Editing a nanobody against AsIV-cont00015-ORF1

The target is AsIV-cont00015-ORF1, a protein from Apophua simplicipes ichnovirus, and the sequence used may be just one domain of it.

Target: MYCVVDVLGFKQSGKEFVLKEFAMVTIDVKTVKHLEFVVKPPYPFNSLLKEYQYINSRLTRNVHGISWDSGTIPYEESKLYIRELLKKVHTIYVRGSEKRVWLRSLLNFSVQVVDLKKLECPSARELKKVSELHMCI

Starting nanobody: EVQLVESGGGLVQPGGSLRLSCVGSGRGVNLYSMGWYRQAPGQEPEFLARIYWDGVPIYADSVKGRFTISRDLAKSTVYLQMDYLKPEDTAVYYCNARNDTTIEEAWGQGTQVTVSS

Computed backbone of the complex, before any changes:
């Protein structure tokens, strides 16, 4: 069983990602299941450094359209829930190194997390360098 | 709108067990996630456990291994089994239902749990 995960969110000091939206598609032999939710902010917007208030306002306005204050699932609960959702998955696919790093830091168990950008439509030479050649999305 | 009624609170000796029940009613209640919080006087509410609409349970670290959340969909009821109770578990326990899509939320009136010799 494997899944594709995508996330949207914001930035905080140290270039760290702040989760806002989580989506996953679980792929089994005969079934495809979809799940998504929006997470409440971990702290008020005005507690961010001002440079990150500016950056995140632009992310809302120009990138994903989701406000900092939106969401239904409390931030800390979302971490527990995501870990339980992914606990028995053998391989997780994400798009982008930042999302892969964030997901690796969130999970407290061993699981393979593969960046789809590194696998997407590589050349024949690049295919020889990629040990996991089963995905090209 | 969703309404919640807790029961099962009471006085118990340290090391004892209690099972709390939360009966939900109202349109679509079985699609809500259901959870438990507690609050002692002068304290902020503390999250304990939640069972999501897909049946996935989560627990706060402070109660993991001692508390178990479960759901009976036929009765629209969520249970909190509390084992190895300590005096520090003394609080009012609240049931919460949350629609994680529409931001609709409901709270019960609370049930007192007292752990004392």
């Amino acid at each position: 069983m494997y899944c594709v995960v995508d996330v949207l969110g914001f930035k905080q000091s140290g270039k760290e990602f702040v989760l806002k939206e989580f989506a996953m598609v679980t792929i089994d032999v005969k079934t495809v299941k979809h799940l998504e939710f929006v997470v409440k902010p971990p702290y008020p917007f005005n507690s961010l450094l001002k440079e990150y208030q500016y950056i995140n306002s632009r992310l809302t306005r120009n990138v994903h359209g989701i406000s900092w204050d939106s969401g239904t699932i409390p931030y800390e609960e979302s971490k527990l829930y995501i870990r339980e959702l992914l606990k028995k998955v053998h391989t997780i696919y994400v798009r982008g190194s930042e999302k892969r790093v964030w997901l690796r830091s969130l999970l407290n168990f061993s699981v393979q997390v593969v960046d789809l950008k590194k696998l997407e439509c590589p050349s024949a030479r690049e295919l020889k360098k990629v040990s996991e050649l089963h995905m090209c999305i | 709108e969703v309404q919640l009624v807790e029961s099962g609170g009471g006085l118990v000796q340290p090391g004892g067990s209690l099972r709390l029940s939360c009966v939900g009613s109202g349109r679509g209640v079985n699609l809500y996630s259901m959870g438990w919080y507690r609050q002692a006087p002068g304290q902020e509410p503390e999250f304990l456990a939640r069972i999501y609409w897909d049946g996935v349970p989560i627990y706060a670290d402070s109660v993991k291994g001692r508390f178990t959340i479960s759901r009976d969909l036929a009765k629209s009821t969520v249970y909190l089994q509390m084992d190895y109770l300590k005096p520090e578990d003394t609080a009012v326990y609240y049931c919460n239902a949350r629609n994680d899509t529409t931001i609709e939320e409901a709270w019960g009136q609370g049930t007192q749990v007292t752990v004392s010799s």

The site comprises a helical face bearing Glu77, Leu80, Tyr81, Glu84 and Leu85, a loop with Thr72, Ile73 and Pro74, and nearby Leu35 on a strand. Numbering runs sequentially along each chain, without an antibody scheme. All structures and effects here come from computation, not experiment.

Each step edits the template, meaning the best design so far, and is compared with it.

Q: Does I103W tend to improve or spoil predicted binding?

A: It tends to spoil it. The binder's Ile103, in CDR3, only grazes target Thr72, whereas tryptophan lies against Ser70, Gly71 and Thr72. The added contact does not explain the loss, though a bulky ring may sit awkwardly beside this loop. The template stays.

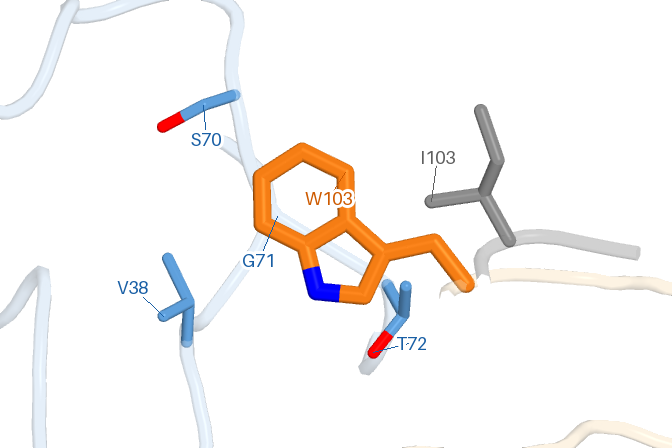
I103W, with the old side chain in gray, the new one in orange, and target Val38, Ser70, Gly71 and Thr72 in blue. The close-ups each come from a single predicted structure, whose polar contacts are dashed; the text counts only contacts that most of the models share.

Q: Suppose someone swaps in Y59F. Is that an upgrade for predicted binding?

A: No, more of a wash. With or without its hydroxyl, this CDR2 ring hardly reaches target Leu80, so the interface probably has little use for the difference. Tyr59 remains.

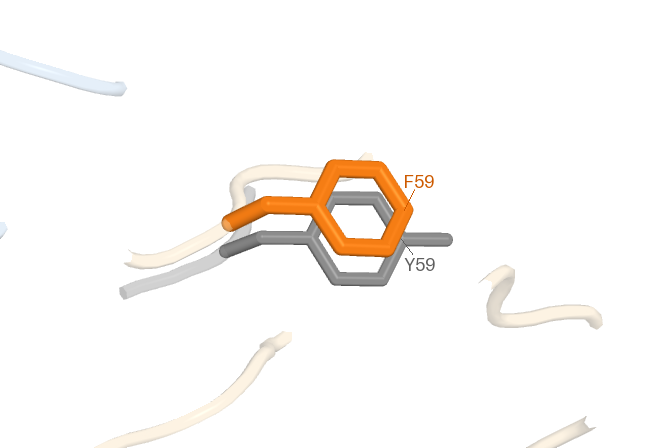
Y59F, with no target residue near enough to be drawn.

Q: Y52V: keep or toss, binding-wise?

A: Toss; predicted binding worsens greatly. The binder's Tyr52, in CDR2, hydrogen-bonds to target Glu77 and rests against Tyr81. Valine still meets Tyr81, but has neither the ring nor the hydrogen bond. The binder's Arg98 also ends up near target Lys40, a like charge. Any of these could contribute.

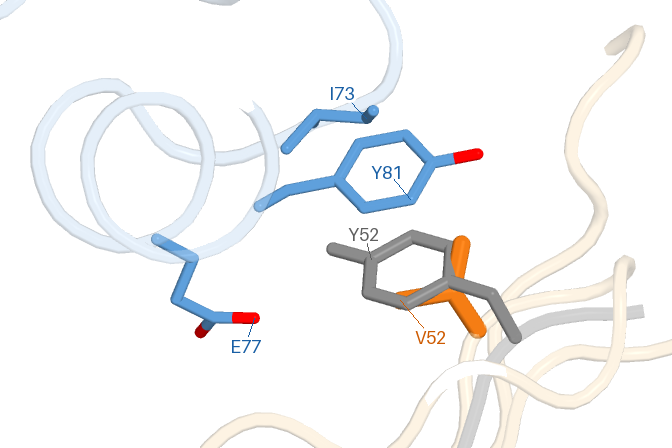
Y52V beside target Ile73, Glu77 and Tyr81.

Q: After Y52T, is the binder expected to bind more or less avidly?

A: Far less avidly, it seems. The model cannot place this variant reliably, leaving no new contacts to read. Threonine has a hydroxyl, but is presumably too short to stand in for tyrosine against target Glu77 and Tyr81. Tyr52 stays.

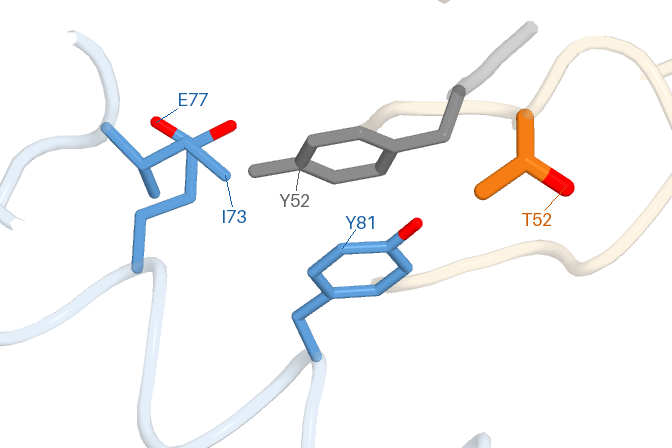
Y52T with target Ile73, Glu77 and Tyr81.

Q: Can you tell me whether R50N/I103F improves the computed affinity?

A: No, it drops sharply. In CDR2, Arg50's salt bridge to target Glu77 gives way to a glancing touch from the shorter, neutral asparagine. Phe103 settles against target Gly71 and Thr72. The binder's Asp100 trades its backbone hydrogen bond to Thr72 and its Ile73 contact for simple packing against Thr72, while Tyr52 picks up Ile73. The lost charge pair is a likely cause, but the edits come together, and both are dropped.

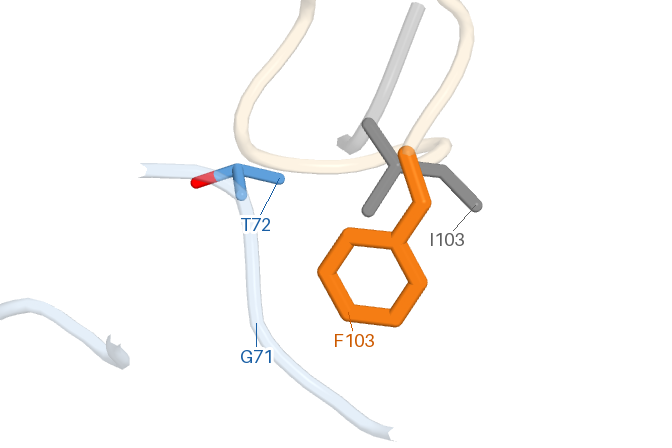
The I103F edit of this pair, beside target Gly71 and Thr72.

Q: Does D54N tend to help or harm modelled binding?

A: It tends to help. Asp54, in CDR2, both hydrogen-bonds to target Tyr81 and leans against it; asparagine keeps only the hydrogen bond. The contacts alone do not explain the gain, but shedding a negative charge may suit a helix that carries Glu77 and Glu84. D54N enters the template.

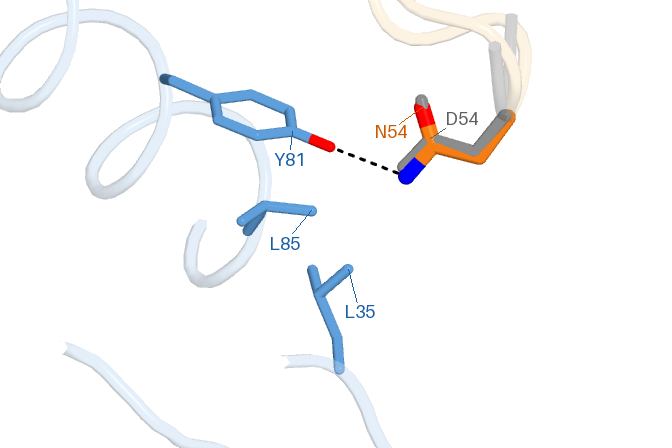
D54N among target Leu35, Tyr81 and Leu85.

Q: Suppose we swap in Y52F. Would that be an upgrade?

A: Yes, a predicted upgrade. Phenylalanine gives up tyrosine's hydrogen bond and packing with target Glu77 but stays against Tyr81. The binder's framework takes up Glu77, as it did in the starting design, with Tyr37 hydrogen-bonding to it and Phe47 lying alongside. The binder's Trp53 also reaches target Leu35. This suggests that the ring matters more than the hydroxyl, and Y52F is carried forward.

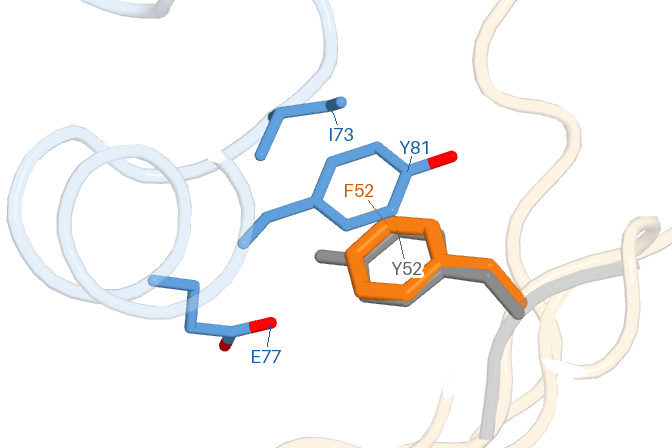
Y52F next to target Ile73, Glu77 and Tyr81.

Q: F52Q/T102D: keep or toss?

A: Toss; computed binding is much worse, and no trustworthy complex emerges. Glutamine replaces the ring against target Tyr81 with a flexible polar chain, while aspartate puts a charge in CDR3 where Thr102 only skims target Thr72. Losing the ring is the likelier trouble, though the pair cannot prove it.

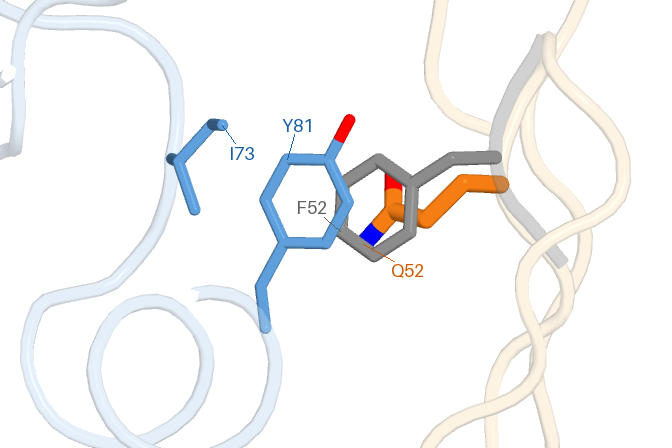
The F52Q edit of this pair, with target Ile73 and Tyr81.

Q: After T101R, does the binder bind more or less avidly?

A: Apparently neither; predicted binding looks unchanged. Threonine and arginine alike just brush target Thr72, so this CDR3 position probably has room to spare. The binder's Trp53 loses target Leu35 at no evident cost. Thr101 stays.

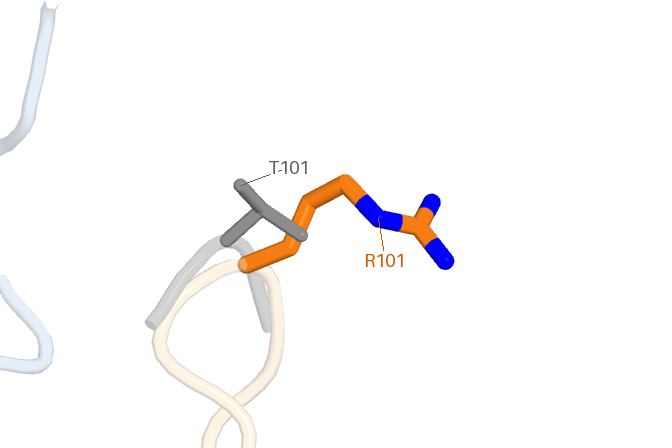
T101R, with no target residue within drawing range.

Q: Would you say R50K/R98Y improves affinity?

A: No, predicted affinity falls steeply, and the binder's placement becomes uncertain. In the template both arginines form salt bridges with target Glu77, and Arg98, in CDR3, also hydrogen-bonds to the Thr72 backbone and rests on Pro74. Lysine keeps the charge but lacks arginine's broad, forked tip, and tyrosine is neutral. Either could undo the grip on Glu77, and both arginines remain.

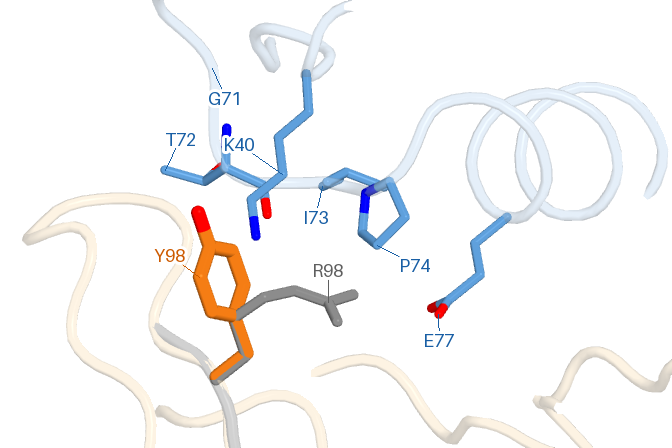
R98Y, with the variant laid onto the earlier design's pose, near target Lys40, Thr72, Pro74 and Glu77.

Q: Does D100I tend to improve or spoil binding?

A: It tends to spoil it, by the prediction. The backbone hydrogen bond from this CDR3 position to target Thr72 survives, as it needs no particular side chain. Yet isoleucine loses aspartate's contact with target Ile73, and the binder's Trp53 leaves Leu35. Aspartate may simply fit this loop better, and it stays.

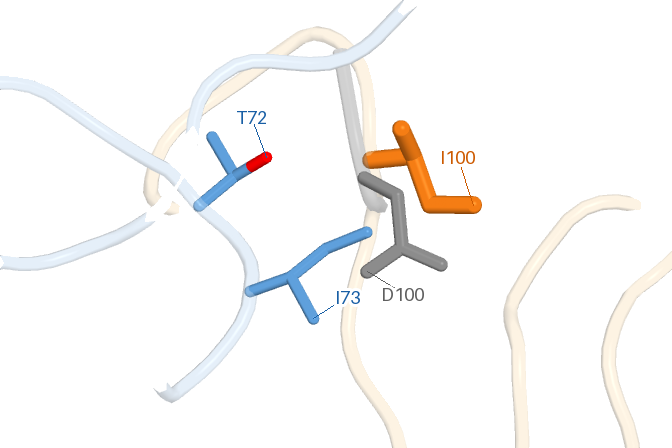
D100I beside target Thr72 and Ile73.

Q: Suppose someone tries F52I/N54Y. Is that an upgrade?

A: No, a large predicted downgrade, with no dependable binding geometry. Both positions address target Tyr81 in the template, one by a ring and one by a hydrogen bond. A branched aliphatic chain at 52 and a bulky ring at 54 may each disturb that fit. Neither is kept.

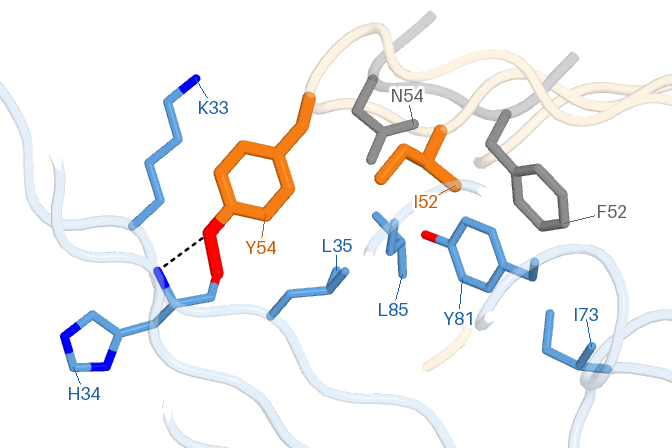
N54Y and F52I, with target residues including Leu35, Ile73, Tyr81 and Leu85.

Q: P57A/I103G: keep or toss, binding-wise?

A: Keep; predicted binding improves. Position 57, in CDR2, only grazes target Glu84 before and after, and position 103 does the same with Thr72, so the contacts offer no explanation. Removing proline's constraint or isoleucine's bulk might let the loops settle better, but neither edit can be credited alone. Both join the template.

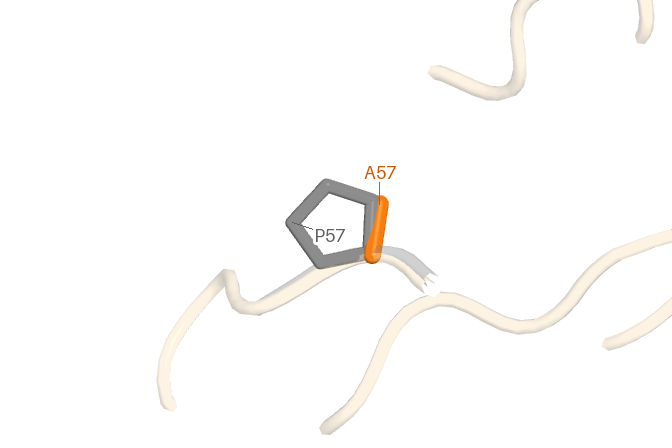
The P57A edit of this pair, with no target residue close enough to show.

Q: After F52I/T101I, is modelled binding more or less avid?

A: Much less avid, it seems. Ile52 still meets target Tyr81, and Ile101 stays marginal at Thr72, but their neighbours shift. The binder's Asn54 and Val56 lose their hold on Tyr81, and Ile58 leaves Glu77. New contacts, from binder Phe47 to target Leu80 and from binder Trp53 to target Phe37 and Ile73, do not compensate. Since position 101 tolerates arginine, suspicion falls on the missing ring. The template stands.

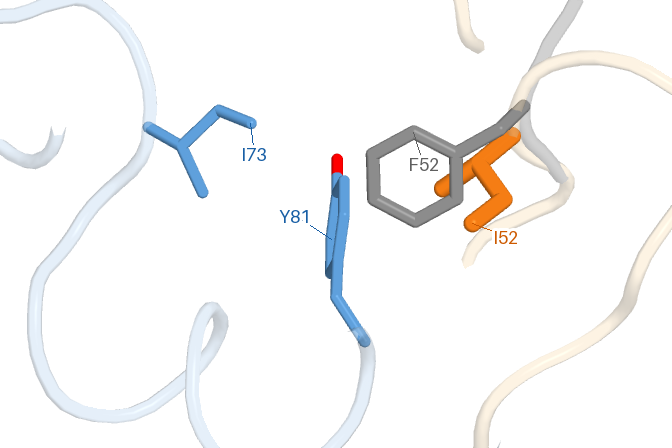
The F52I edit of this pair, near target Ile73 and Tyr81.

Q: Can you tell me whether V56I improves affinity?

A: No, computed affinity is steady. Val56, in CDR2, lies against target Tyr81 and Glu84, and the longer isoleucine also reaches Leu85. That hydrophobic contact brings no clear gain, perhaps because valine already covers what matters. Val56 remains.

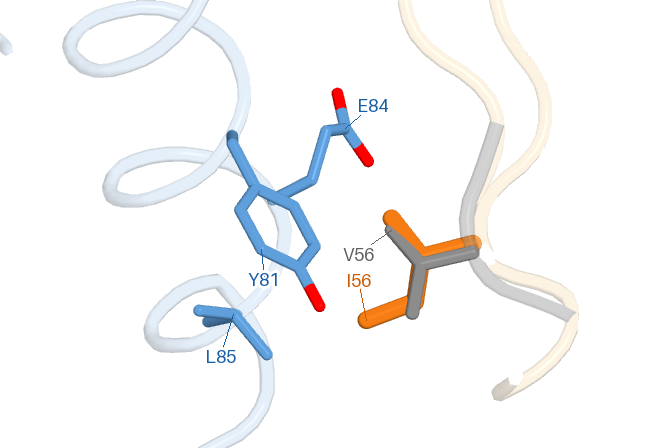
V56I against target Tyr81, Glu84 and Leu85.

Q: Does D100A/E105W tend to help or harm predicted binding?

A: It harms it badly. Ala100 loses the backbone hydrogen bond to target Thr72 and the contact with Ile73, keeping only a faint touch on Thr72. Glu105, also in CDR3, has no stable partner, whereas tryptophan finds target Pro74, and the binder's Arg98 gains packing against Thr72. Losing Asp100 fits the D100I result, though the tryptophan may share the blame. Both edits are dropped.

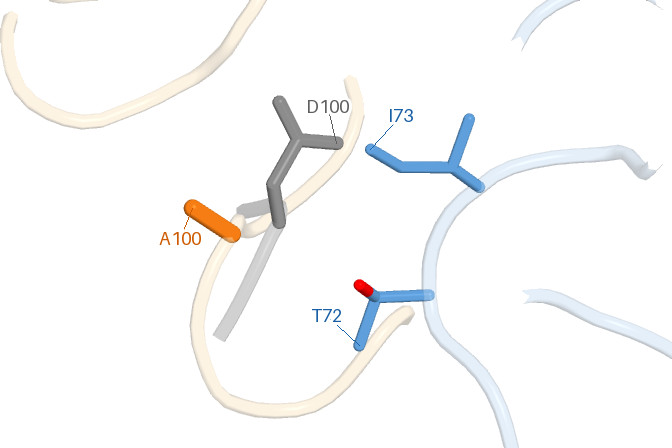
The D100A edit of this pair, beside target Thr72 and Ile73.

Q: Suppose we swap in F52M/V56F. Would that be an upgrade?

A: No, a predicted downgrade. Met52 keeps contact with target Tyr81, and Phe56 adds Leu85 to Tyr81 and Glu84. The binder's Phe47 gains target Leu80, while Ile58 loses Glu84. Flexible methionine may imitate a flat ring poorly, or Phe56 may crowd its neighbours. The template is unchanged.

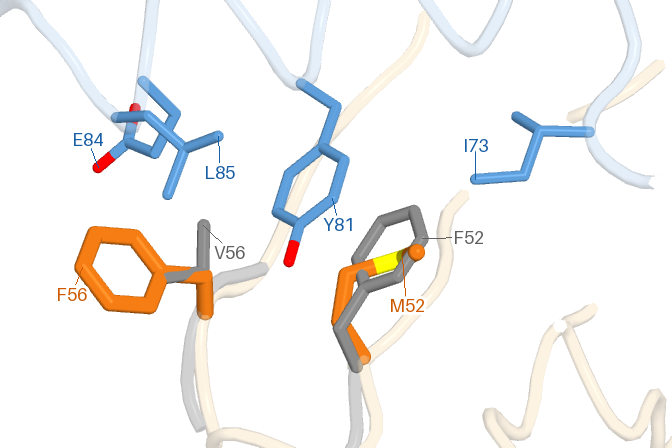
V56F and F52M with target Ile73, Tyr81, Glu84 and Leu85.

Q: F52Y: keep or toss?

A: Either; predicted binding is about the same, so Phe52 stays. Tyrosine holds target Tyr81 and regains its hydrogen bond and packing with Glu77, while the binder's Tyr37 and Phe47 let go of Glu77. It looks like an even trade, so phenylalanine's earlier advantage may depend on the surrounding sequence.

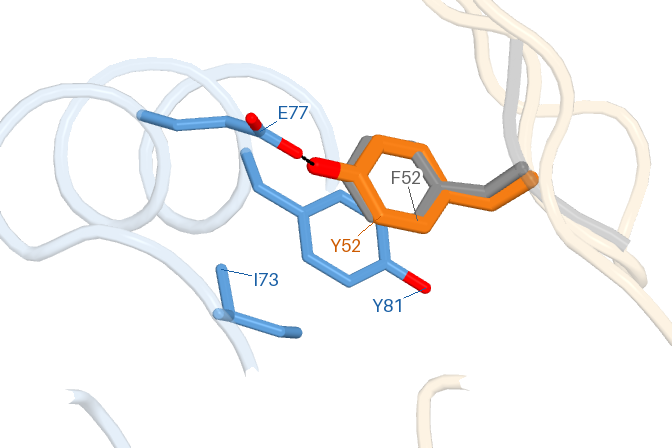
F52Y beside target Ile73, Glu77 and Tyr81.

The best design overall carries Y52F/D54N/P57A/I103G. It is predicted to bind far better than the starting nanobody, with a confidently modelled interface.

Final design: EVQLVESGGGLVQPGGSLRLSCVGSGRGVNLYSMGWYRQAPGQEPEFLARIFWNGVAIYADSVKGRFTISRDLAKSTVYLQMDYLKPEDTAVYYCNARNDTTGEEAWGQGTQVTVSS

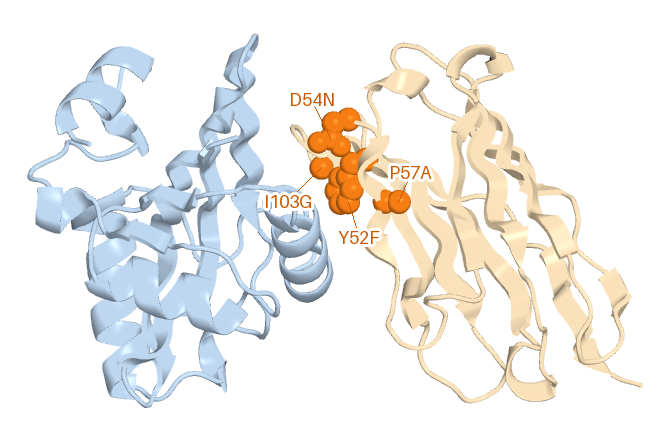
The final complex, with the target in pale blue, the binder in pale orange, and side chains that differ from the start as orange spheres.

What does this target want? The predictions favor surrounding its Glu77 with positive charge and a hydrogen bond, supplied by the binder's Arg50, Arg98 and Tyr37, with Phe47 alongside. The arginines are only ever replaced in paired edits, but those variants fare very poorly.

At target Tyr81, the predictions favor an aromatic ring at binder position 52, either phenylalanine or tyrosine, and a neutral asparagine over aspartate at 54. Hydrophobic side chains cover the rest of the helical face, with valine or isoleucine at 56 and Ile58 spanning Glu77, Leu80, Tyr81 and Glu84. At the target's Thr72 and Ile73, they favor keeping Asp100. Small residues at 57 and 103 help as a pair, while 59 and 101 tolerate the single edits tried.

The predictions argue against losing the ring at 52, weakening the charge around Glu77, replacing Asp100 with a hydrophobic residue, or putting tryptophan at 103. They also give little reason to add bulk merely to touch more of the target.